Scientist: The target is the spore protease YyaC from Eubacteriales: MESTTIYRENAAEQISEQLKPLLSRDIVLLCIGTENVTGDSLGPRVGTLIQNKMKRPLLVYGYEGCNVNAQNLVLAYDMVRVMHPEKQIVVIDAAVGDNEEVGCVQIHKGGIMPGAATNKNLPQVGDVSILGVVSKRGCQDFYSSHSDRVMLVEKMAETIAESIIMSA

The starting nanobody is: EVQLVESGGGLVQPGGSLRLSCAASGRTSDIYAMGWFRQAPGQEREFVALILWNTGATDYSDSAKGRFTISRDNAKNTVYLQMNSLKPEDTGVYFCAALVLGDEVYLYWGQGTQVTVSS

A model of the two together, with the target as the first chain:
């Protein structure tokens, strides 16, 4: 029930209300994704938007030009913990879901499991997670650059960035 | 590969000030953050402060807040730690660290510079 469609009026405010009780004053953002893969570009886009919009800089890892993605995530997360040992790590990532979930932002207490469909007891990443459902599960659209997907990712990234700025 | 050279350590009385510098050289284009850690004899290395290279966003340990200020000079690939109101508890070897986040992810360390605060 921690799910909000980005198409409702005041979606960013509603998401911010869900985030605030989970966030400490001392956060680091870990924006996960690959900017050149449309379905995986949500995190880097959020990171870029936050850096451009905030007057007082947040601690952001992952943005357009410098991605944190599946290839480097485990090492990057370990280094972020070394560099920020007293900070809460908030993860932003794209997700897939059922058709009804596409366009929703989901807020979870707790991190993400990298390669969640895998198996190998990979460690949880982060302390709080913000997931944007960008595509149906099992759909090739995740890797495509159809205009509808691009517009969804853009609107979702703007909504998430606005909600984080309201909550920080 | 990134090389880090610290300077500015020394002996100072309680209440005094020191300014540490750390210059990065080599393959510095992928530096994401630089910062300072310290280690007292018989203790684990502990975080002091860091700065994100592109935005200037900073983070401080509780013991550093209000007394220490981290800053950067991007043109010189140099990070500074201004340490004010020094206490004997601040004594230790101060290590510069640089996080590289690009094709590879790696945390580079300098050789350390000694800071001694004694009454």
């Amino acid at each position: 029930m921690e799910s909000t469609t980005i198409y409702r009026e005041n979606a960013a405010e509603q998401i911010s209300e869900q985030l605030k009780p989970l966030l400490s004053r001392d956060i680091v953002l870990l924006c996960i994704g690959t900017e050149n893969v449309t379905g995986d570009s949500l995190g880097p886009r959020v990171g870029t938007l936050i850096q451009n919009k905030m007057k007082r800089p947040l601690l952001v890892y992952g943005y357009e030009g410098c991605n944190v993605n599946a290839q480097n995530l485990v090492l990057a997360y370990d280094m972020v913990r070394v560099m920020h040992p007293e900070k809460q790590i908030v993860v932003i990532d794209a997700a897939v879901g059922d058709n009804e979930e596409v366009g929703c932002v989901q807020i979870h207490k707790g991190g993400i499991m990298p390669g969640a469909a895998t198996n190998k007891n990979l460690p949880q990443v982060g302390d709080v997670s913000i997931l944007g459902v960008v595509s149906k599960r099992g759909c090739q659209d995740f890797y495509s650059s159809h205009s509808d997907r691009v517009m969804l990712v853009e609107k979702m990234a703007e909504t998430i960035a606005e909600s984080i700025i309201m909550s920080a | 590969e990134v090389q880090l050279v610290e300077s500015g350590g020394g002996l100072v009385q309680p209440g005094g000030s020191l300014r540490l510098s750390c210059a990065a050289s080599g393959r510095t284009s992928d530096i994401y953050a630089m910062g300072w850690f310290r280690q007292a004899p018989g203790q684990e290395r502990e975080f002091v402060a860091l700065i994100l290279w592109n935005t200037g966003a900073t983070d401080y340990s509780d013991s550093a807040k209000g007394r220490f200020t981290i800053s950067r000079d991007n043109a010189k690939n140099t990070v500074y730690l201004q340490m004010n109101s020094l206490k004997p508890e601040d004594t230790g070897v101060y290590f510069c660290a640089a996080l590289v986040l690009g094709d590879e992810v790696y945390l580079y360390w300098g050789q350390g510079t000694q800071v001694t605060v004694s009454s």

Colleague: Nothing here is measured in a lab; every structure and every effect is a computational prediction.

Scientist: Numbering sequentially along each chain, the first candidate is V105->A in the binder's CDR3, where valine rests on target N72 and L75. What happens?

Colleague: It is expected to hurt badly. Alanine keeps L75 but loses N72, and binder L107 loses target M83. Valine's extra methyl groups probably help seat the loop against this helix.

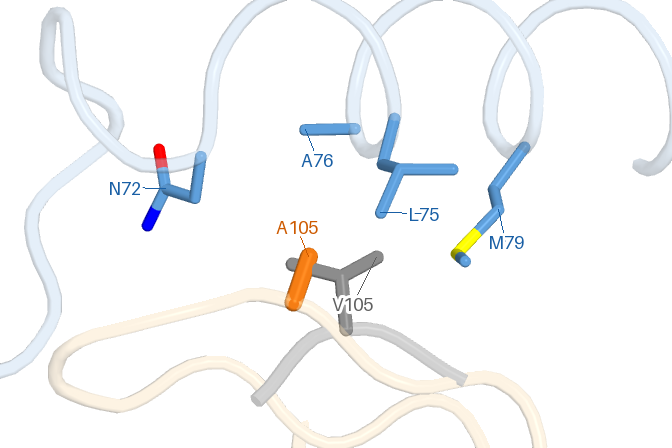
V105->A beside target N72, L75, A76 and M79, with the old side chain gray, the new one orange and target residues blue. The close-ups each come from a single predicted structure, whose polar contacts are dashed; only those that persist from model to model count as bonds in the text.

Scientist: In CDR2, A57 lies against target P57. What about A57->F?

Colleague: That should hurt considerably. No reliable binding arrangement emerges, perhaps because the ring needs more room than this loop offers.

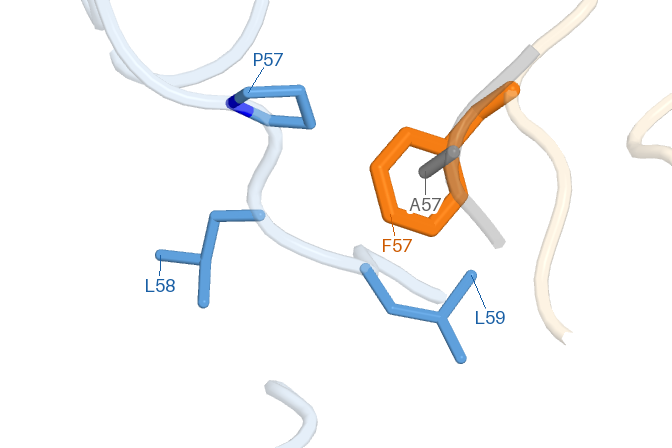
A57->F with target P57, L58 and L59.

Scientist: And L52->D, replacing a CDR2 leucine that contacts target L59 and Y61?

Colleague: Expect it to hurt a lot. Aspartate hydrogen-bonds to target Y63, but the binder shifts, losing contacts with target V82, H84 and P85. A charge probably suits this hydrophobic patch poorly.

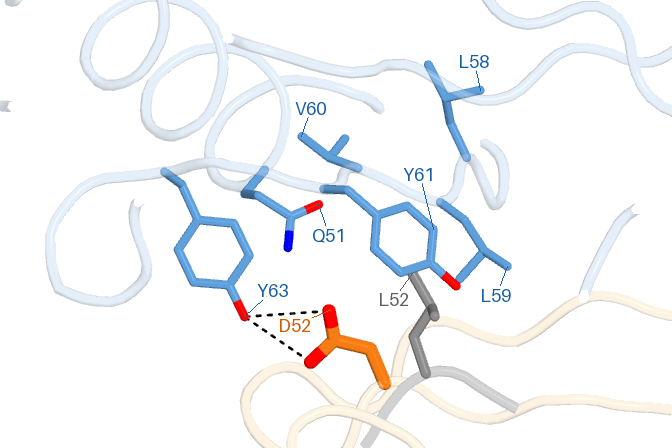
L52->D near target L59, Y61 and Y63.

Scientist: Nearby, binder L50 sits on target M83 and H84. How does L50->F fare?

Colleague: It is predicted to hurt severely. The nanobody has no dependable placement, suggesting that an aromatic ring crowds this spot.

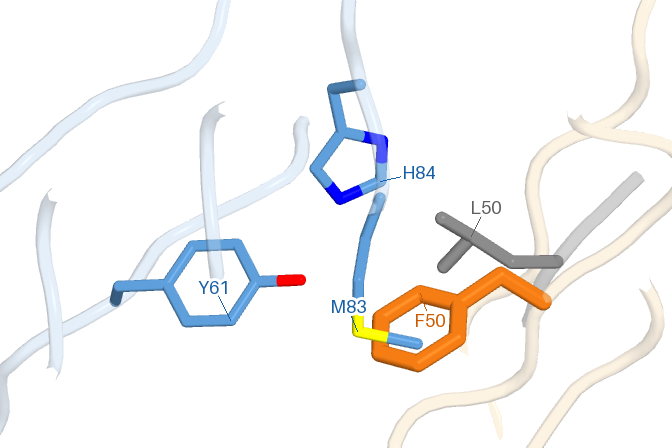
L50->F with target Y61, M83 and H84.

Scientist: What about A33->V with L52->W? In CDR1, A33 only grazes target Y61 and M83, while L52 leans on target L59 and Y61.

Colleague: Together they should hurt greatly. Valine presses on both neighbors, and tryptophan keeps leucine's partners while hydrogen-bonding to the target's V60 backbone. However, binder Y32 loses its own bond there, and framework F37 and F47 lose target V82 and P85. Added bulk may lever other contacts apart.

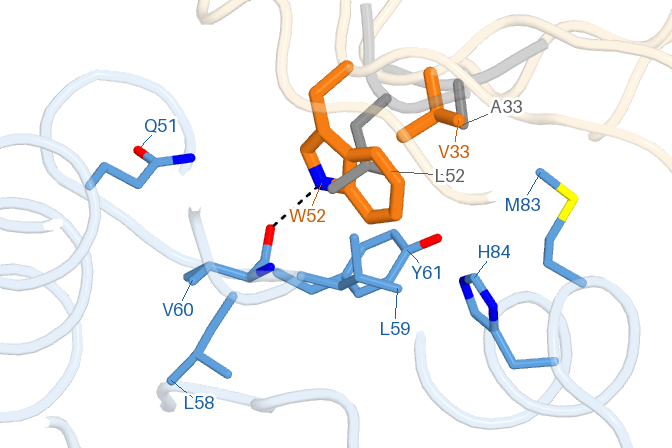
A33->V and L52->W among target L59, V60, Y61 and M83.

Scientist: Suppose that leucine changes by L52->F, alongside N54->R, whose CDR2 asparagine hydrogen-bonds to target Y63?

Colleague: The pair is expected to hurt sharply. Phenylalanine touches target L59, Y61 and H84, and arginine meets Y63 without the bond. Either the ring's shape or the missing bond could be responsible.

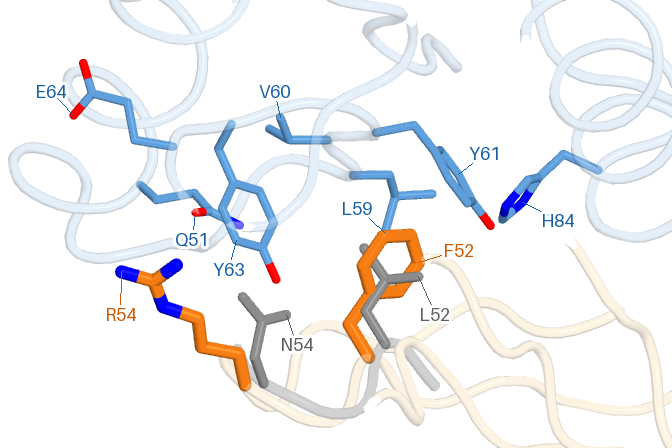
L52->F and N54->R near target L59, Y61, Y63 and H84.

Scientist: In CDR3, L101 touches target C66, and L107 covers target M79, V82 and M83. What do L101->I and L107->T do?

Colleague: They are predicted to hurt badly, leaving the complex uncertain. Polar threonine may cover that greasy helix poorly, though its effect isn't isolated.

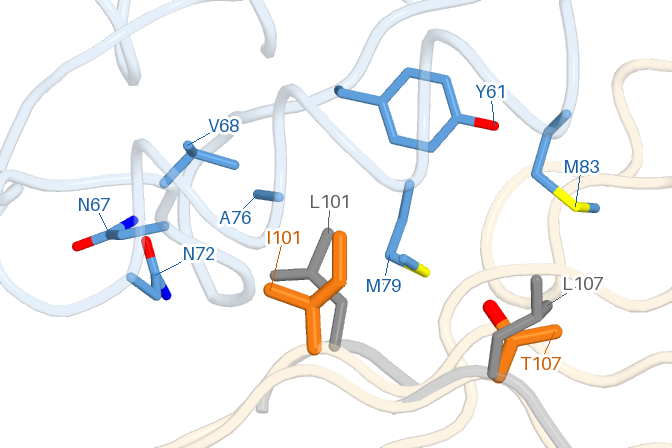
L101->I and L107->T with target V68, A76, M79 and M83.

Scientist: How about L52->D with A57->M, at the binder positions facing target L59, Y61 and P57?

Colleague: This candidate should hurt heavily. Methionine keeps P57 and binder L50 gains L59, but aspartate hardly reaches the target, and binder T55 loses target Q51. Since L52->D is damaging alone, it may be explanation enough.

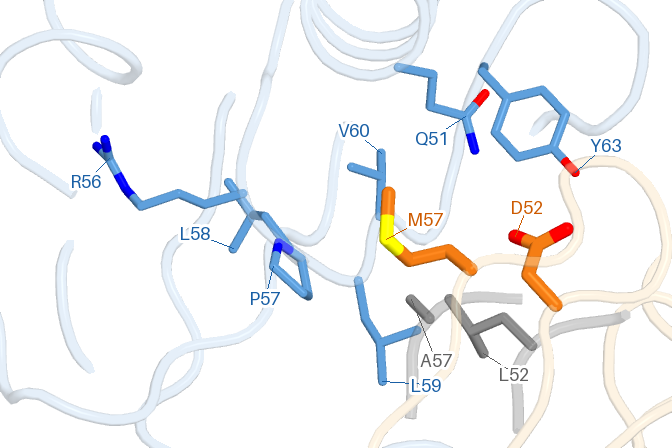
L52->D and A57->M beside target Q51, P57, L59 and Y63.

Scientist: Take N54->D with G102->L. The asparagine bonds to target Y63, and the CDR3 glycine just brushes target N72.

Colleague: Expect those to hurt substantially. Without a trustworthy modelled complex, contacts can't tell us whether the charge or the bulkier, less flexible loop matters.

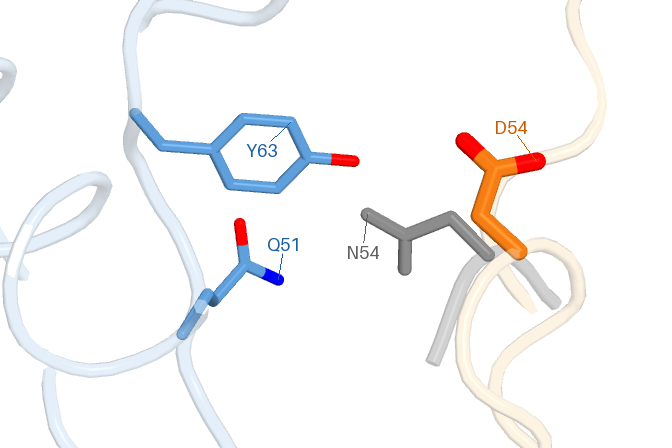
N54->D with target Q51 and Y63.

Scientist: And T58->I with L99->I? T58 in CDR2 skims target L59, while L99 in CDR3 rests on target M79 and M83.

Colleague: The prediction is that they hurt a great deal, with no clear docking. Isoleucine branches nearer the backbone and might fit those methionines differently, but either mutation could be the cause.

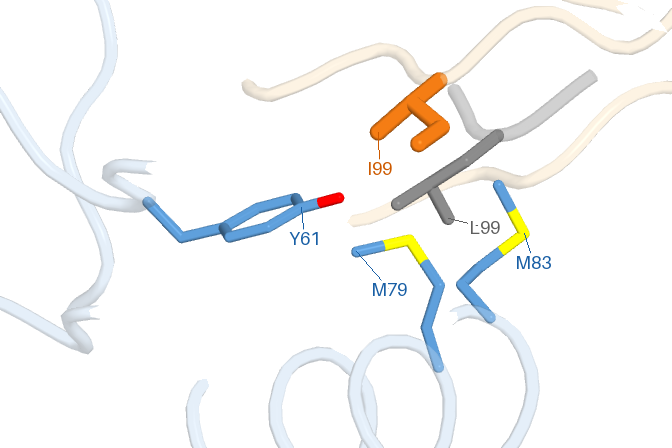
L99->I near target Y61, M79 and M83.

Scientist: What about Y32->P with L50->I? In CDR1, Y32 hydrogen-bonds to the target backbone at V60 and G62 and touches Y61, Y63 and C66. L50 meets target M83 and H84.

Colleague: They are expected to help, and both enter the working design. Proline gives up the bonds but retains Y61 and C66, while isoleucine keeps both partners. Binder A33 gains target Y61, binder L52 gains target V60, and binder N54 switches its hydrogen bond from target Y63 to Q51. A compact, rigid proline may let its neighbors settle closer, though neither mutation can be credited alone.

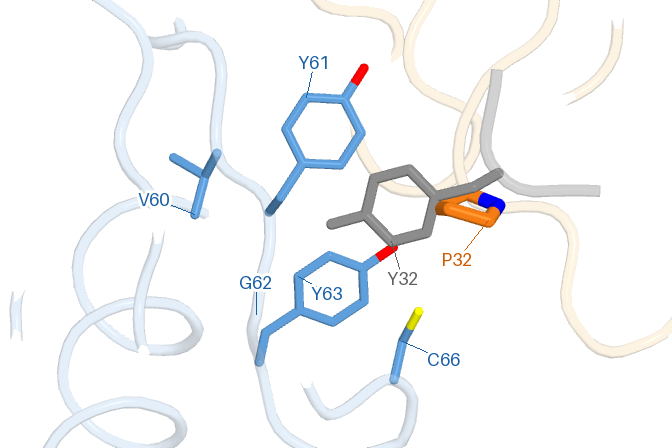
Y32->P beside target V60, Y61, G62, Y63 and C66.

Scientist: Binder N54 now bonds to target Q51 and lies against Y63. What does N54->F do to this working design?

Colleague: It should hurt markedly. The ring touches only Q51, although binder V105 gains target A76. Phenylalanine cannot replace the amide's hydrogen bond, which probably matters.

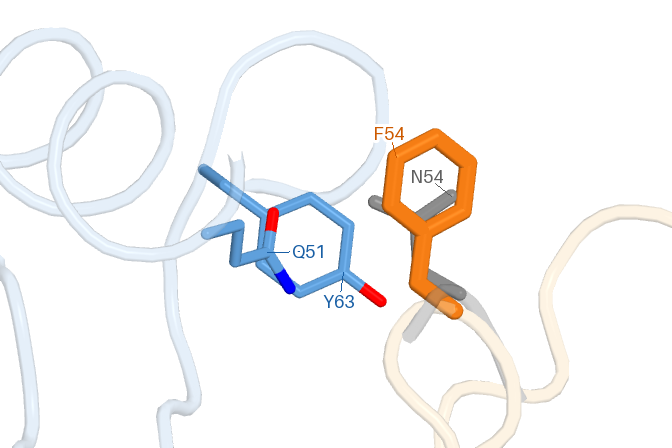
N54->F with target Q51 and Y63.

Scientist: And L107->F, where the binder's leucine spans target M79, V82 and M83?

Colleague: That is predicted to hurt strongly. Phenylalanine loses V82 and framework F37 loses M83, despite contacts gained elsewhere. A flat ring may fit this helix less snugly.

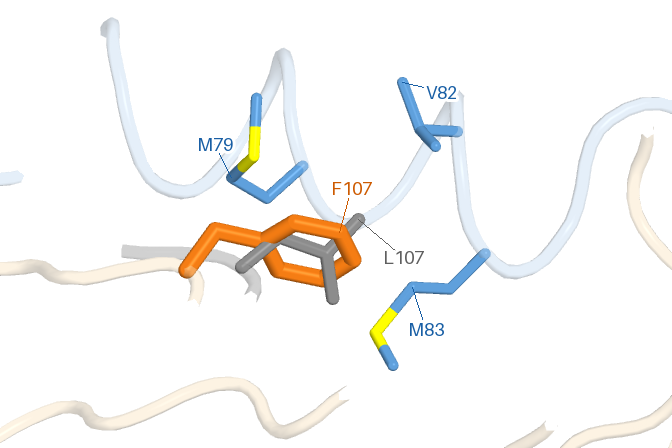
L107->F against target M79, V82 and M83.

Scientist: Consider P32->Q with D59->E. The proline contacts target Y61 and C66. In CDR2, D59 touches target L59, hydrogen-bonds to H84 and forms a salt bridge with K87.

Colleague: Expect the combination to hurt severely. The binder's position becomes unreliable. Glutamine may loosen CDR1, or the longer glutamate may misplace its charge.

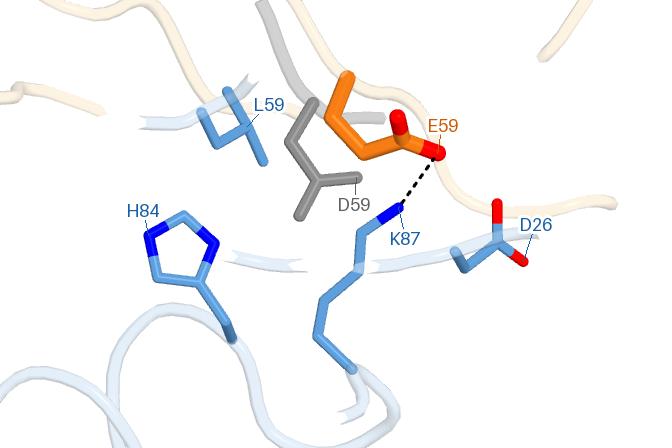
D59->E near target D26, L59, H84 and K87.

Scientist: What about A57->T, at the alanine resting on target P57?

Colleague: It is expected to hurt. Threonine trades P57 for target L59, while binder V105 gains target A76. Like the phenylalanine and methionine candidates, this suggests that a very small side chain fits best.

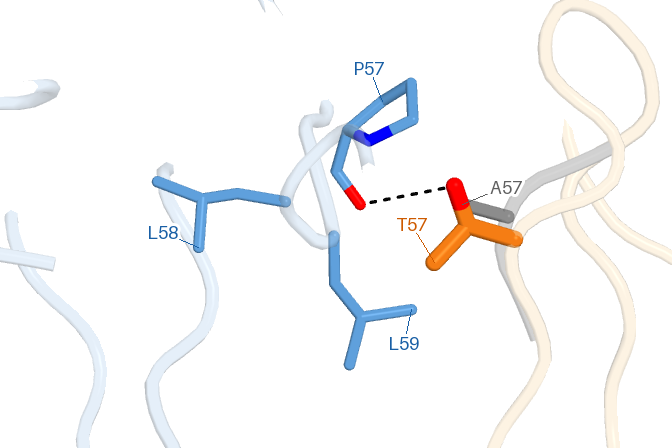
A57->T with target P57, L58 and L59.

Scientist: How does L107->I fare, at the leucine over target M79, V82 and M83?

Colleague: This one should help, and it joins the working design. Isoleucine keeps those partners, binder A97 and L99 pick up M83, and binder V105 gains target A76. Framework F37 loses V82, and binder D59 loses its bond to target H84. Different branching, still hydrophobic and no larger, seems to seat CDR3 better along the helix.

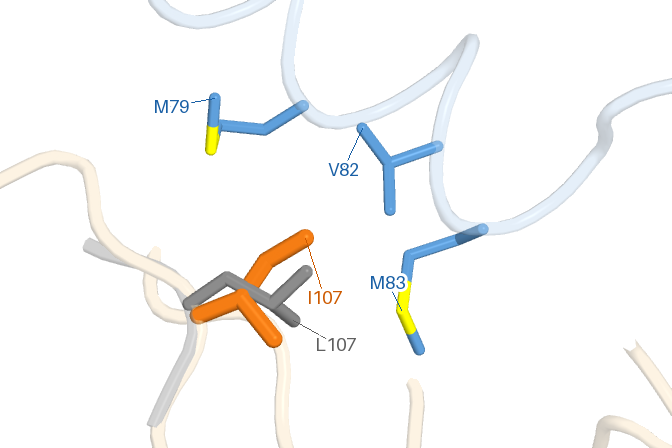
L107->I against target M79, V82 and M83.

Scientist: Binder I50 contacts target M83 and H84. What about I50->Y?

Colleague: It is predicted to hurt greatly. As with phenylalanine here, no convincing complex forms, again pointing to too little space for a ring.

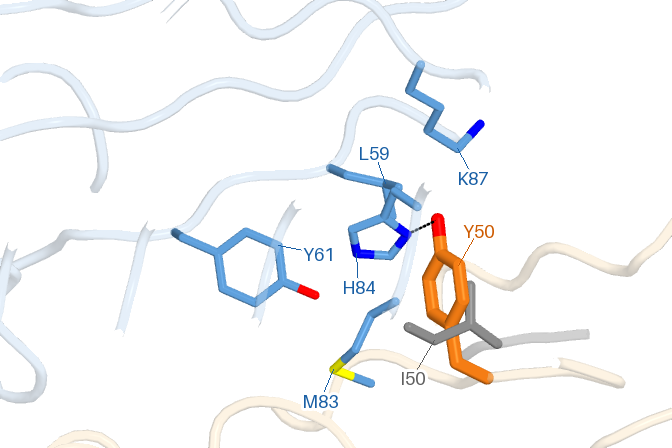
I50->Y among target L59, Y61, M83, H84 and K87.

Scientist: And N54->V with L101->W? The asparagine bonds to target Q51 and touches Y63, while the leucine meets target C66 and A76.

Colleague: Together they should hurt badly. Valine keeps both neighbors without the bond. Tryptophan adds target Y61 and V68, but binder P32 and A33 lose Y61, and framework F37 loses target M83. Gains elsewhere, including binder D59's restored bond, don't compensate. The ring may displace CDR1, or the missing Q51 bond may be to blame.

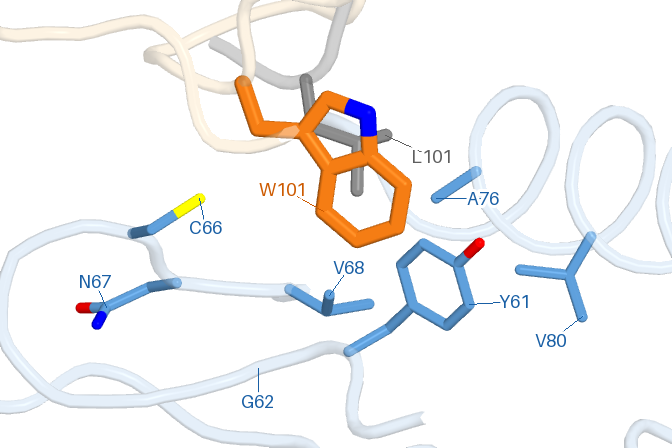
L101->W beside target Y61, C66, V68 and A76.

Scientist: Which design comes out best?

Colleague: The one carrying Y32->P, L50->I and L107->I. It is predicted to be far better than the start, with a confidently modelled interface: EVQLVESGGGLVQPGGSLRLSCAASGRTSDIPAMGWFRQAPGQEREFVAIILWNTGATDYSDSAKGRFTISRDNAKNTVYLQMNSLKPEDTGVYFCAALVLGDEVYIYWGQGTQVTVSS

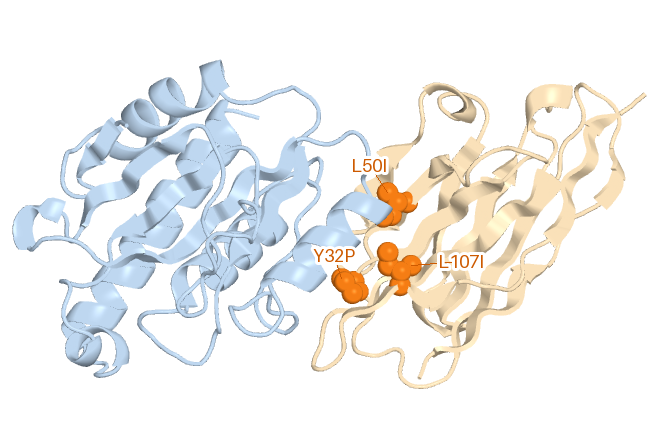
The whole final complex, with the target pale blue, the binder pale orange and side chains that differ from the start as orange spheres.

Scientist: So what does this target want from a binder?

Colleague: The predictions favor medium-sized aliphatic side chains against the target helix from L75 to M83, supplied by binder I50, L99, L101, V105 and I107. Framework F37 and F47 support them at target M83 and P85. Along the target's loop from P57 to C66, they favor compact binder residues P32, A33 and A57, with leucine at 52. The binder's polar anchors are an amide at 54 for target Q51 and an aspartate at 59 for target K87.

They argue against aromatic rings at binder positions 50, 54, 57 and 107, a negative charge at 52, and trimming 105 to alanine. Rings at 52 and 101 also look unfavorable, though they appear only in paired mutations. Extra contacts from a larger side chain are a poor guide, since they can come at the expense of its neighbors' fit.